Minibinder variants against an FeS cluster biogenesis domain-containing protein

The binder covers a surface of its target, an FeS cluster biogenesis domain-containing protein, made mostly of loops, with a short helical stretch and two strand residues. Methionines and phenylalanines lie there among acidic side chains and exposed backbone.

Target sequence: MLNIKFTDNAVDYLKRREILDKILILITDDGGGKYSIQGGSCSMGAHFSIIWLDKVDPDYPVKIANEQNVKIYTSDFDKTMLGPNMVMDYNAGSLSLSSDEGLLDGSVDIGNGAALLKANKNVQMGINRQC

Starting binder sequence: SDVYEKYRDKLADKGIQILRVLLIRLMRGLSKEKKEKLADIFERGREELKAASREQRAEVFRKYAEELFAVAGVSDEQEKESLIALAAQHVN

The two are predicted to dock like this:
């Protein structure tokens, strides 16, 4: 069972960003997906993003269990990149995601799903081949 | 020189993390079908790395990295070495 703990600091941060009550998806940001924030950049290492939405996206049907009542989902594909017993924490201006297998991303991005869908209509212009 | 030997200790200690970085780097620009094949290879590699003794981990890592390269269409040995070095350097 895929699960996550949001620390009190992470919950407070999501509340300040006014997304705590939204539908969230946790994705691997490889620069090519519809919710990619990296948009063809030559990013180094693994990047994960929290994308907020006003309604569920059927492409991301996998619920991530948590005790903090955060409505957070992912896909079967992204689940493979994640790890067991995840922790989302906020410290010193950054969200971090870790698991039993170590740190996954020390600087998790947050994105507005609707805005990203609109902005990423041009991602296919070959930018994601540059790296 | 052999990049897997250069990073032998780090691969033994951090192999899953390094393999994940390599996986995500290799997925860029690939079809959905190839991305799914890469993810399956990673899952098998993750499980075998967990089960392996410290001494075996670099060779287990090599096995699965070569499978990833094959699906991703990376055959140039210098490119493979650069990608392994890049992934290993990103994991602390």
């Amino acid at each position: 069972m895929l699960n996550i703990k949001f620390t009190d600091n992470a919950v407070d941060y999501l509340k300040r960003r006014e997304i705590l009550d939204k539908i969230l998806i946790l994705i691997t940001d490889d620069g090519g997906g519809k919710y990619s924030i990296q948009g063809g950049s030559c990013s180094m290492g693994a990047h994960f993003s929290i994308i907020w939405l006003d309604k569920v996206d059927p492409d991301y049907p996998v619920k991530i269990a948590n005790e903090q009542n955060v409505k957070i989902y992912t896909s079967d594909f992204d689940k493979t990149m994640l790890g067991p017993n995840m922790v989302m924490d906020y410290n010193a201006g950054s969200l971090s995601l870790s698991s039993d297998e170590g740190l996954l991303d020390g600087s998790v991005d947050i994105g507005n799903g609707a805005a990203l869908l609109k902005a990423n209509k041009n991602v296919q212009m070959g930018i994601n081949r540059q790296c | 020189s052999d990049v897997y030997e250069k990073y032998r200790d780090k691969l033994a200690d951090k192999g899953i993390q390094i393999l994940r970085v390599l996986l995500i780097r290799l997925m860029r620009g690939l079809s959905k079908e190839k991305k799914e094949k890469l993810a399956d290879i990673f899952e098998r590699g993750r499980e075998e790395l967990k089960a392996a003794s410290r001494e075996q981990r670099a060779e287990v890592f090599r096995k699965y990295a070569e499978e990833l390269f094959a699906v991703a269409g990376v055959s140039d040995e210098q490119e493979k070495e650069s990608l392994i070095a890049l992934a290993a350097q990103h994991v602390n």

The binder's first helix lies across target Gly45, Ala46 and Met81, its second meets target Phe77 and Thr80, and both reach target Glu101. Its fourth helix rests against target Met44. All structures and effects described here are computed predictions, not measurements. Each variant is made from and compared with the baseline, the best design so far.

Variant 1. Changing arginine 28 to asparagine is predicted to destabilize the complex. Binder Arg28 reaches from a loop to form hydrogen bonds with target Ser41 and Ser43. The variant cannot be placed reliably on the target, but asparagine is plausibly too short to make the same bonds.

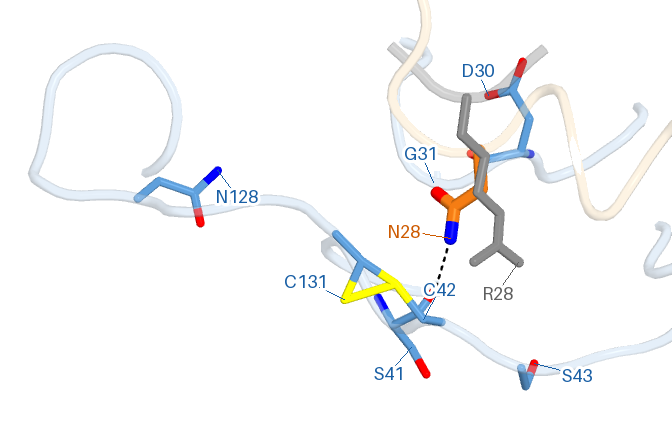
Arginine 28 to asparagine near target Asp30, Ser41 and Ser43, with the old side chain gray, the new one orange and target residues blue. The close-ups each come from a single predicted structure, whose polar contacts are dashed; the text goes by what most predictions agree on, which may be fewer bonds.

Variant 2. Leucine 23 to lysine with alanine 39 to serine gives a poorer predicted binder. In the baseline, Leu23 lies against target Met81, and Ala39 against target Phe77 and Thr80. The new arrangement is uncertain. Both edits bring polar groups to a largely nonpolar patch, and either could be responsible.

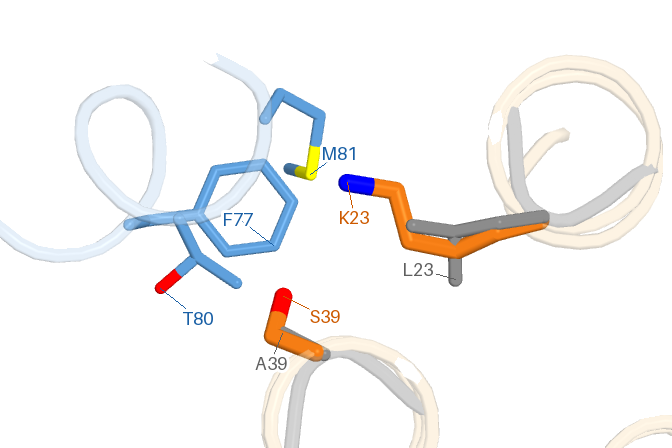
Leucine 23 to lysine and alanine 39 to serine, laid onto the earlier pose beside target Phe77, Thr80 and Met81.

Variant 3. The edit of arginine 25 to histidine is expected to enhance affinity greatly. On the first helix, Arg25 only grazes target Met44 and Cys131, whereas His25 settles against Met44. Binder Gln17 also gains contact with target Gly102, and binder Ile24 with target Phe48. A compact ring may suit the methionine better than a long, charged chain, letting the helix seat more closely. This becomes the baseline.

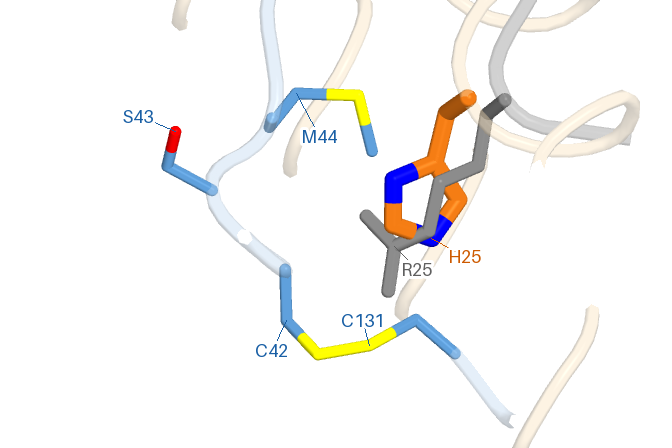
Arginine 25 to histidine beside target Met44 and Cys131.

Variant 4. Changing glutamine 17 to leucine leaves predicted binding about the same. Leucine still touches target Glu101 and Gly102 but cannot form glutamine's hydrogen bond to the Glu101 backbone, and binder Ile24 loses target Phe48. Neither lost contact appears essential. The baseline keeps Gln17.

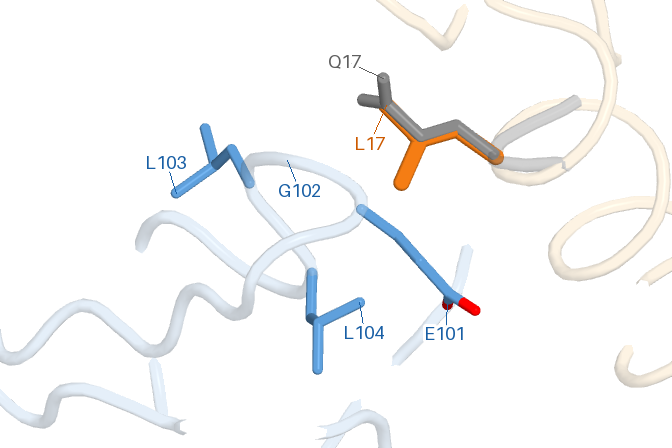
Glutamine 17 to leucine beside target Glu101 and Gly102.

Variant 5. Glycine 29 to glutamate is predicted to diminish binding. Either residue in this binder loop only brushes target Arg129, and binder Arg28 even gains a hydrogen bond to the backbone of target Ser43. The contacts do not explain the loss, though the loop may need glycine's flexibility.

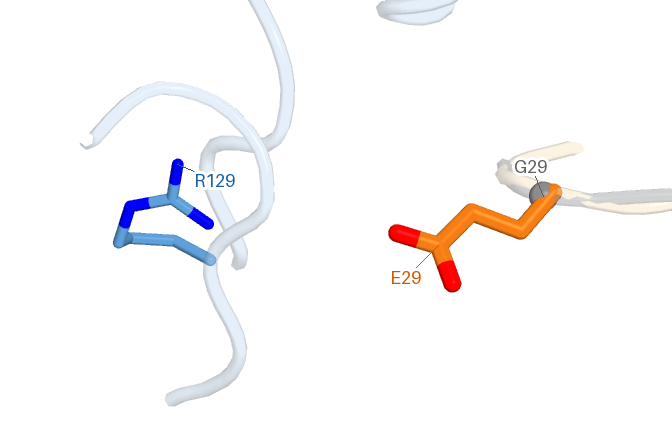
Glycine 29 to glutamate near target Arg129.

Variant 6. Changing arginine 28 to leucine is expected to reduce affinity. Arginine lies against target Asp30 and donates a hydrogen bond to the backbone of target Ser41, while leucine meets target Gly40 and Arg129 instead. Together with variant 1, this suggests that the position needs both reach and a hydrogen bond donor.

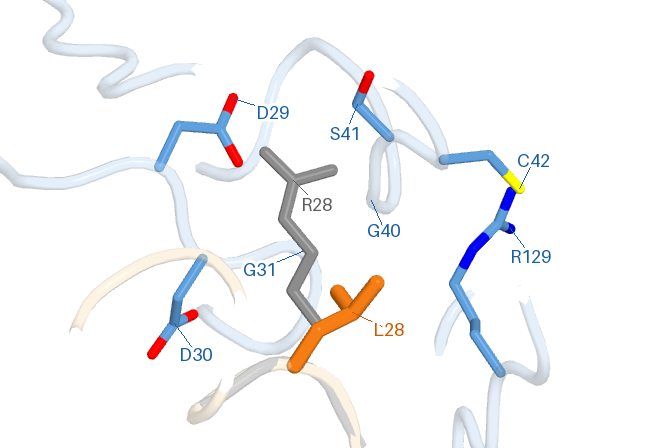
Arginine 28 to leucine among target Asp30, Gly40, Ser41 and Arg129.

Variant 7. Phenylalanine 42 to glutamine is predicted to destabilize the complex severely. Phe42, on the second helix, makes only marginal contact with target Thr80, too little to explain the effect, and the variant has no dependable placement. The ring may instead support the packing of the binder's own helices.

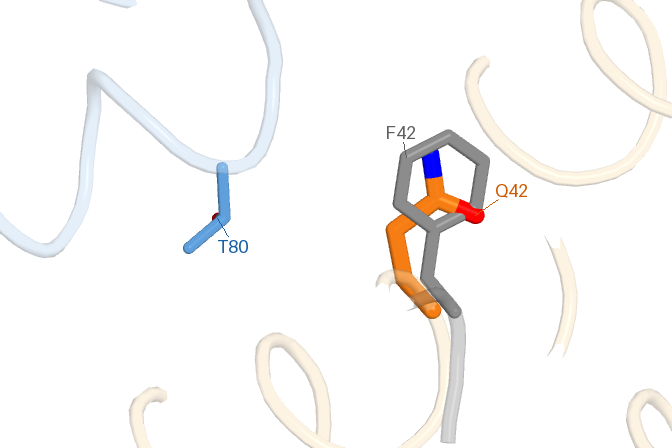
Phenylalanine 42 to glutamine near target Thr80.

Variant 8. The edit of isoleucine 16 to arginine yields a poorer predicted binder. Ile16 rests against target Glu101, and arginine turns this contact into a salt bridge, but neighbouring binder Gln17 loses its packing against target Glu101 and Gly102. With binder Arg20 already paired to that glutamate, another charge may add less than it disturbs.

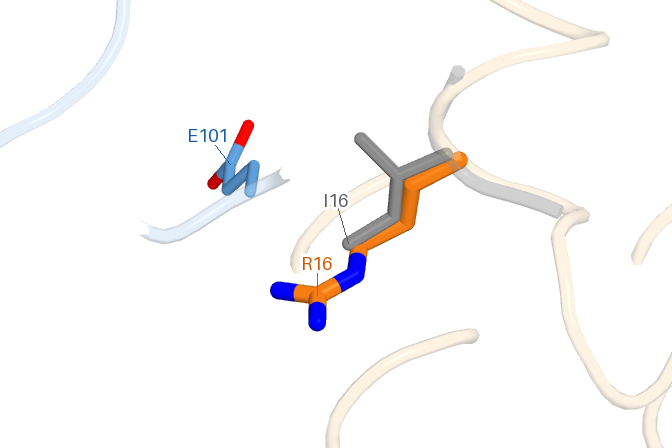
Isoleucine 16 to arginine beside target Glu101.

Variant 9. Together, isoleucine 24 to valine and histidine 25 to leucine are predicted to diminish binding sharply. Baseline Ile24 fits against target Thr28, Ala46 and Phe48, and His25 against target Met44. No trustworthy pose emerges for the variant. Valine may underfill its site, or leucine may be a poor substitute for the ring.

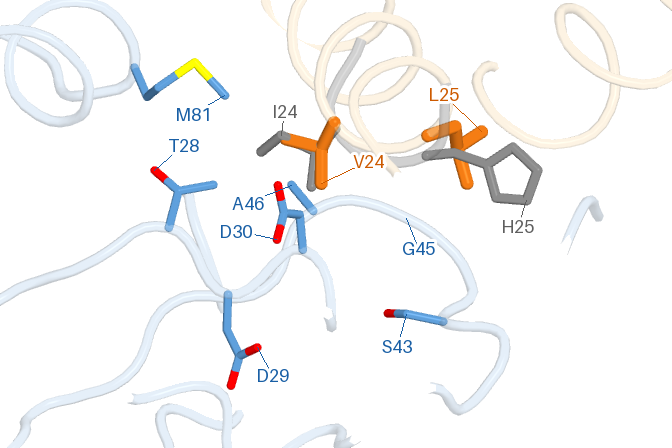
Isoleucine 24 to valine and histidine 25 to leucine near target Thr28, Ala46 and Met81.

Variant 10. Arginine 20 to lysine with arginine 28 to leucine is expected to reduce affinity greatly. Lys20 retains arginine's links to target Met81, Glu101 and Leu104, while Leu28 again loses the hydrogen bond to target Ser41 and meets target Gly40 and Arg129. The drop exceeds that for Leu28 alone, suggesting that lysine adds a cost here that its contacts do not reveal.

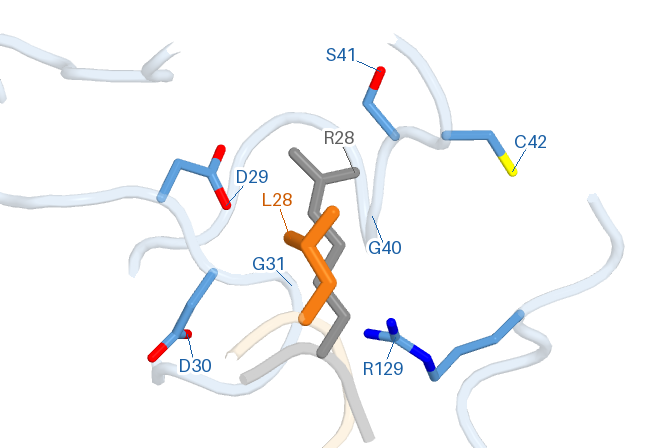
Arginine 28 to leucine near target Gly40, Ser41 and Arg129.

Variant 11. Glutamate 36 to tyrosine and lysine 50 to arginine are together predicted to stabilize the complex. On the second helix, Glu36 has no lasting target contact, whereas Tyr36 lies against target Phe77. Arg50 forms a salt bridge with target Glu101, which Lys50 hardly reaches in the baseline. Either gain could matter, and both edits enter the baseline.

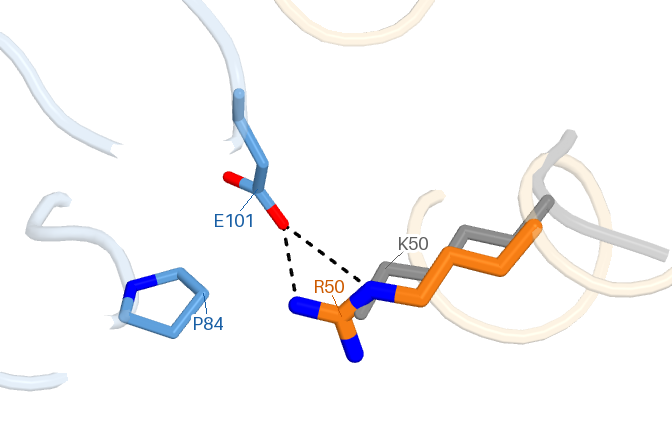
Lysine 50 to arginine near target Pro84 and Glu101.

Variant 12. Combining tyrosine 36 to alanine with alanine 39 to isoleucine makes a much poorer predicted binder. Both baseline residues touch target Phe77, and Ala39 also meets target Thr80. The variant's contacts cannot be assigned with confidence. Isoleucine may crowd a close approach between helices, though its effect is not separated from the loss of the ring.

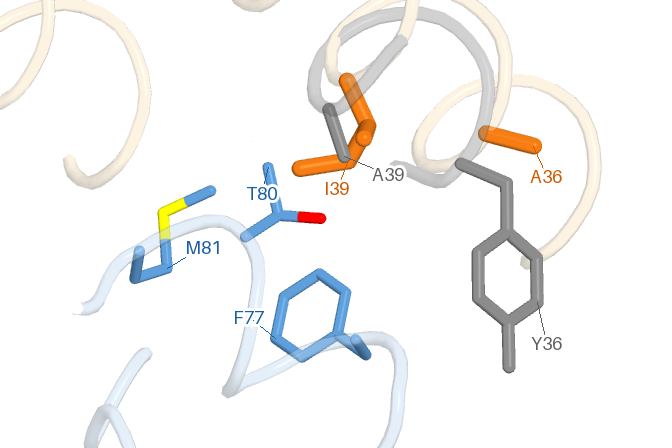
Tyrosine 36 to alanine and alanine 39 to isoleucine beside target Phe77 and Thr80.

Variant 13. Changing leucine 86 to glycine has little effect on expected affinity. Leu86, on the fourth helix, leans on target Met44, and glycine all but gives up that contact. This piece of packing seems dispensable, although the baseline retains leucine.

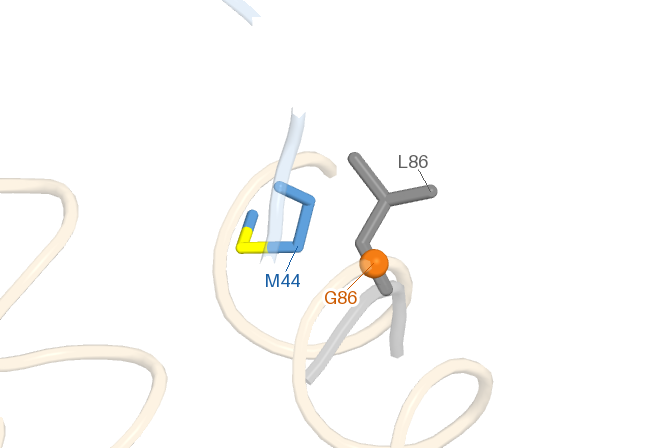
Leucine 86 to glycine near target Met44.

Variant 14. Valine 21 to tyrosine is predicted to diminish binding. Val21 touches target Met44, while tyrosine lies against target Gly45. Binder Arg28 gains a hydrogen bond to the backbone of target Asp29, but binder His90 loses both Met44 and Gly45. The large ring may push the fourth helix away from this target loop.

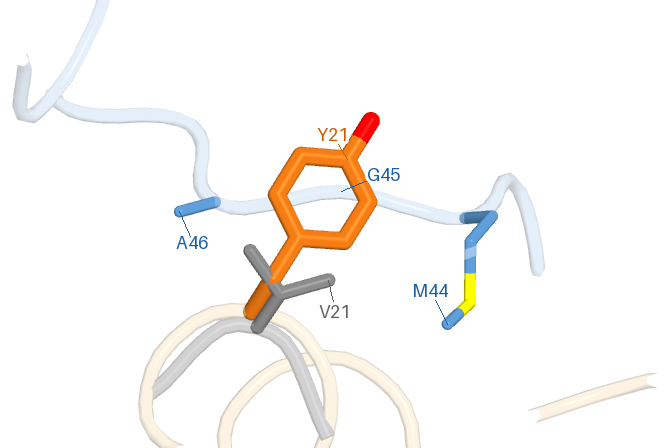
Valine 21 to tyrosine beside target Met44, Gly45 and Ala46.

Variant 15. Arginine 28 to threonine with arginine 46 to threonine is predicted to destabilize the complex greatly. Thr28 loses the hydrogen bonds to the backbone of target Ser41 and Ser43. Thr46 loses those to target Thr80 and Leu82, along with a salt bridge to target Glu101, and binder Arg20 loses its bridge too. Threonine seems too short at both sites, though each edit's share is unknown.

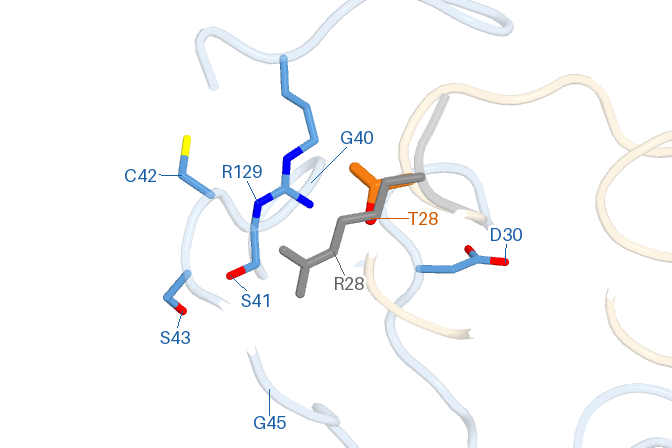
Arginine 28 to threonine near target Asp30, Ser41 and Ser43.

Variant 16. Pairing leucine 23 to tyrosine with histidine 25 to phenylalanine is expected to reduce affinity steeply. Leu23 and His25 contact target Met81 and Met44, respectively, and the variant finds no reliable position. Tyrosine may be too bulky, or phenylalanine may lack histidine's useful combination of smaller size and polarity.

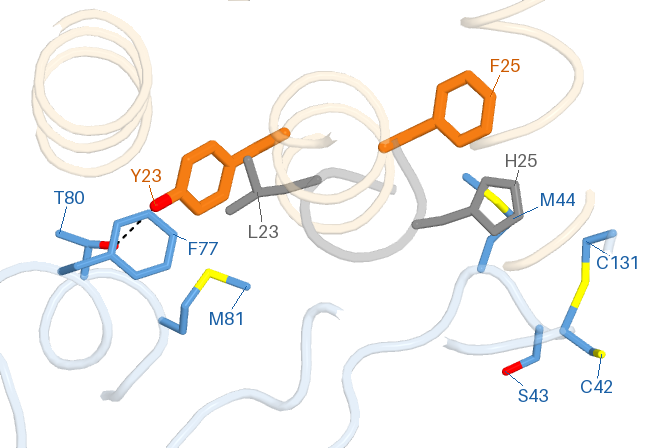
Leucine 23 to tyrosine and histidine 25 to phenylalanine near target Met44, Phe77 and Met81.

Variant 17. Histidine 25 to arginine with tyrosine 36 to histidine gives a far poorer predicted binder. Arg25 still touches target Met44 and adds a hydrogen bond to the backbone of target Cys131. His36 stays against target Phe77, while binder Phe42 loses target Thr80. These modest shifts explain little, but variant 3 points to the return of Arg25 as a likely contributor.

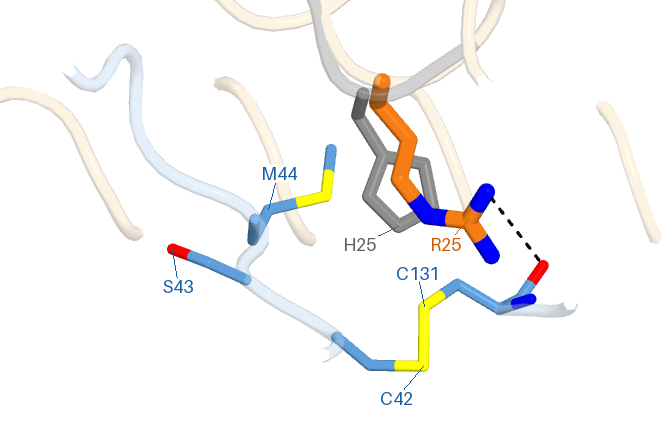
Histidine 25 to arginine beside target Met44 and Cys131.

Variant 18. Changing leucine 23 to alanine is predicted to boost binding. Alanine keeps little of leucine's contact with target Met81, but binder Phe42 now meets that methionine and binder Met27 reaches target Asp30. Binder Gln17 and Arg28 lose their packing against target Gly102 and Asp30, respectively. The smaller side chain may let its neighbours close around Met81. Ala23 joins the baseline.

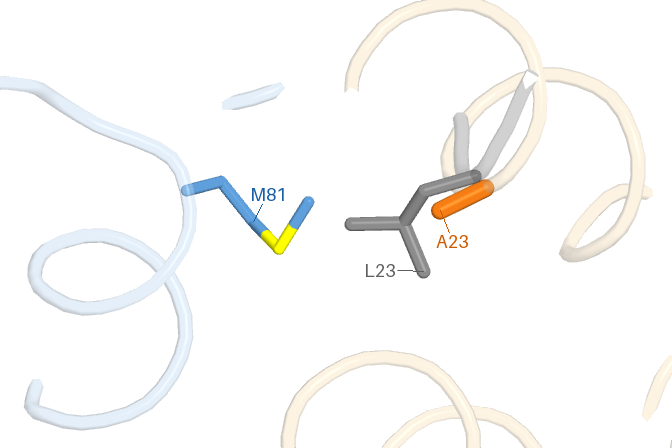
Leucine 23 to alanine beside target Met81.

Variant 19. Tyrosine 36 to lysine leaves the predicted stability of the complex essentially unchanged. Tyrosine rests on target Phe77 and lysine merely skims it, so the aromatic contact appears optional in this setting. The baseline keeps Tyr36.

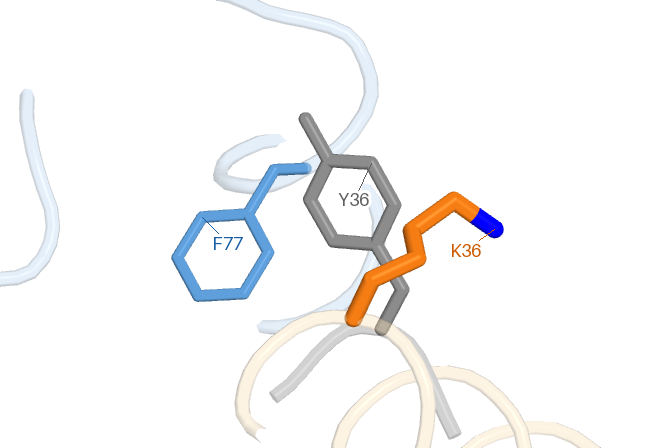
Tyrosine 36 to lysine beside target Phe77.

The best design overall is variant 18, a far better predicted binder than the start, with a confidently modelled interface. It carries leucine 23 to alanine, arginine 25 to histidine, glutamate 36 to tyrosine and lysine 50 to arginine.

Final binder sequence: SDVYEKYRDKLADKGIQILRVLAIHLMRGLSKEKKYKLADIFERGREELRAASREQRAEVFRKYAEELFAVAGVSDEQEKESLIALAAQHVN

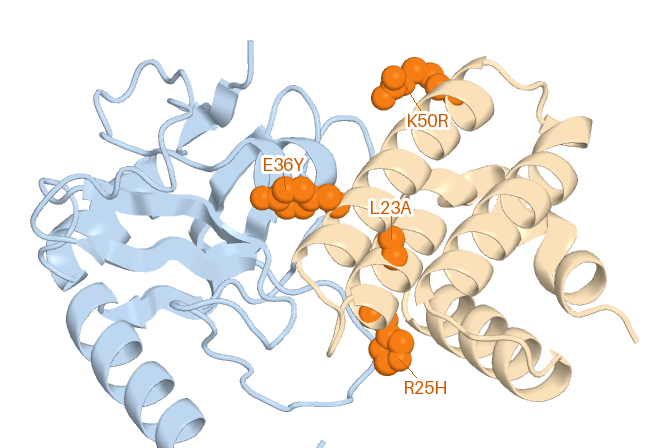
The final complex, with the target pale blue, the binder pale orange and side chains that differ from the start as orange spheres.

For this target, the predictions favor a closely fitted nonpolar centre. Binder Ile24, Met27, Ala39 and Phe42 cover the patch around target Phe48, Phe77 and Met81, helped by a small residue at binder position 23. Near target Met44, they favor a compact valine at binder position 21 and histidine at 25. Around this centre they favor arginines, with binder Arg28 reaching the backbone of target Ser41, and binder Arg20, Arg46 and Arg50 pairing with target Glu101.

Binder positions 17, 36 and 86 each tolerate the one edit tested there alone. The predictions disfavor shortening Arg28, making position 42 polar, and placing tyrosine at 21, glutamate at 29 or arginine at 16 or 25. Bulky or polar residues at 23 and 39 also look unfavorable, though that evidence comes only from paired edits.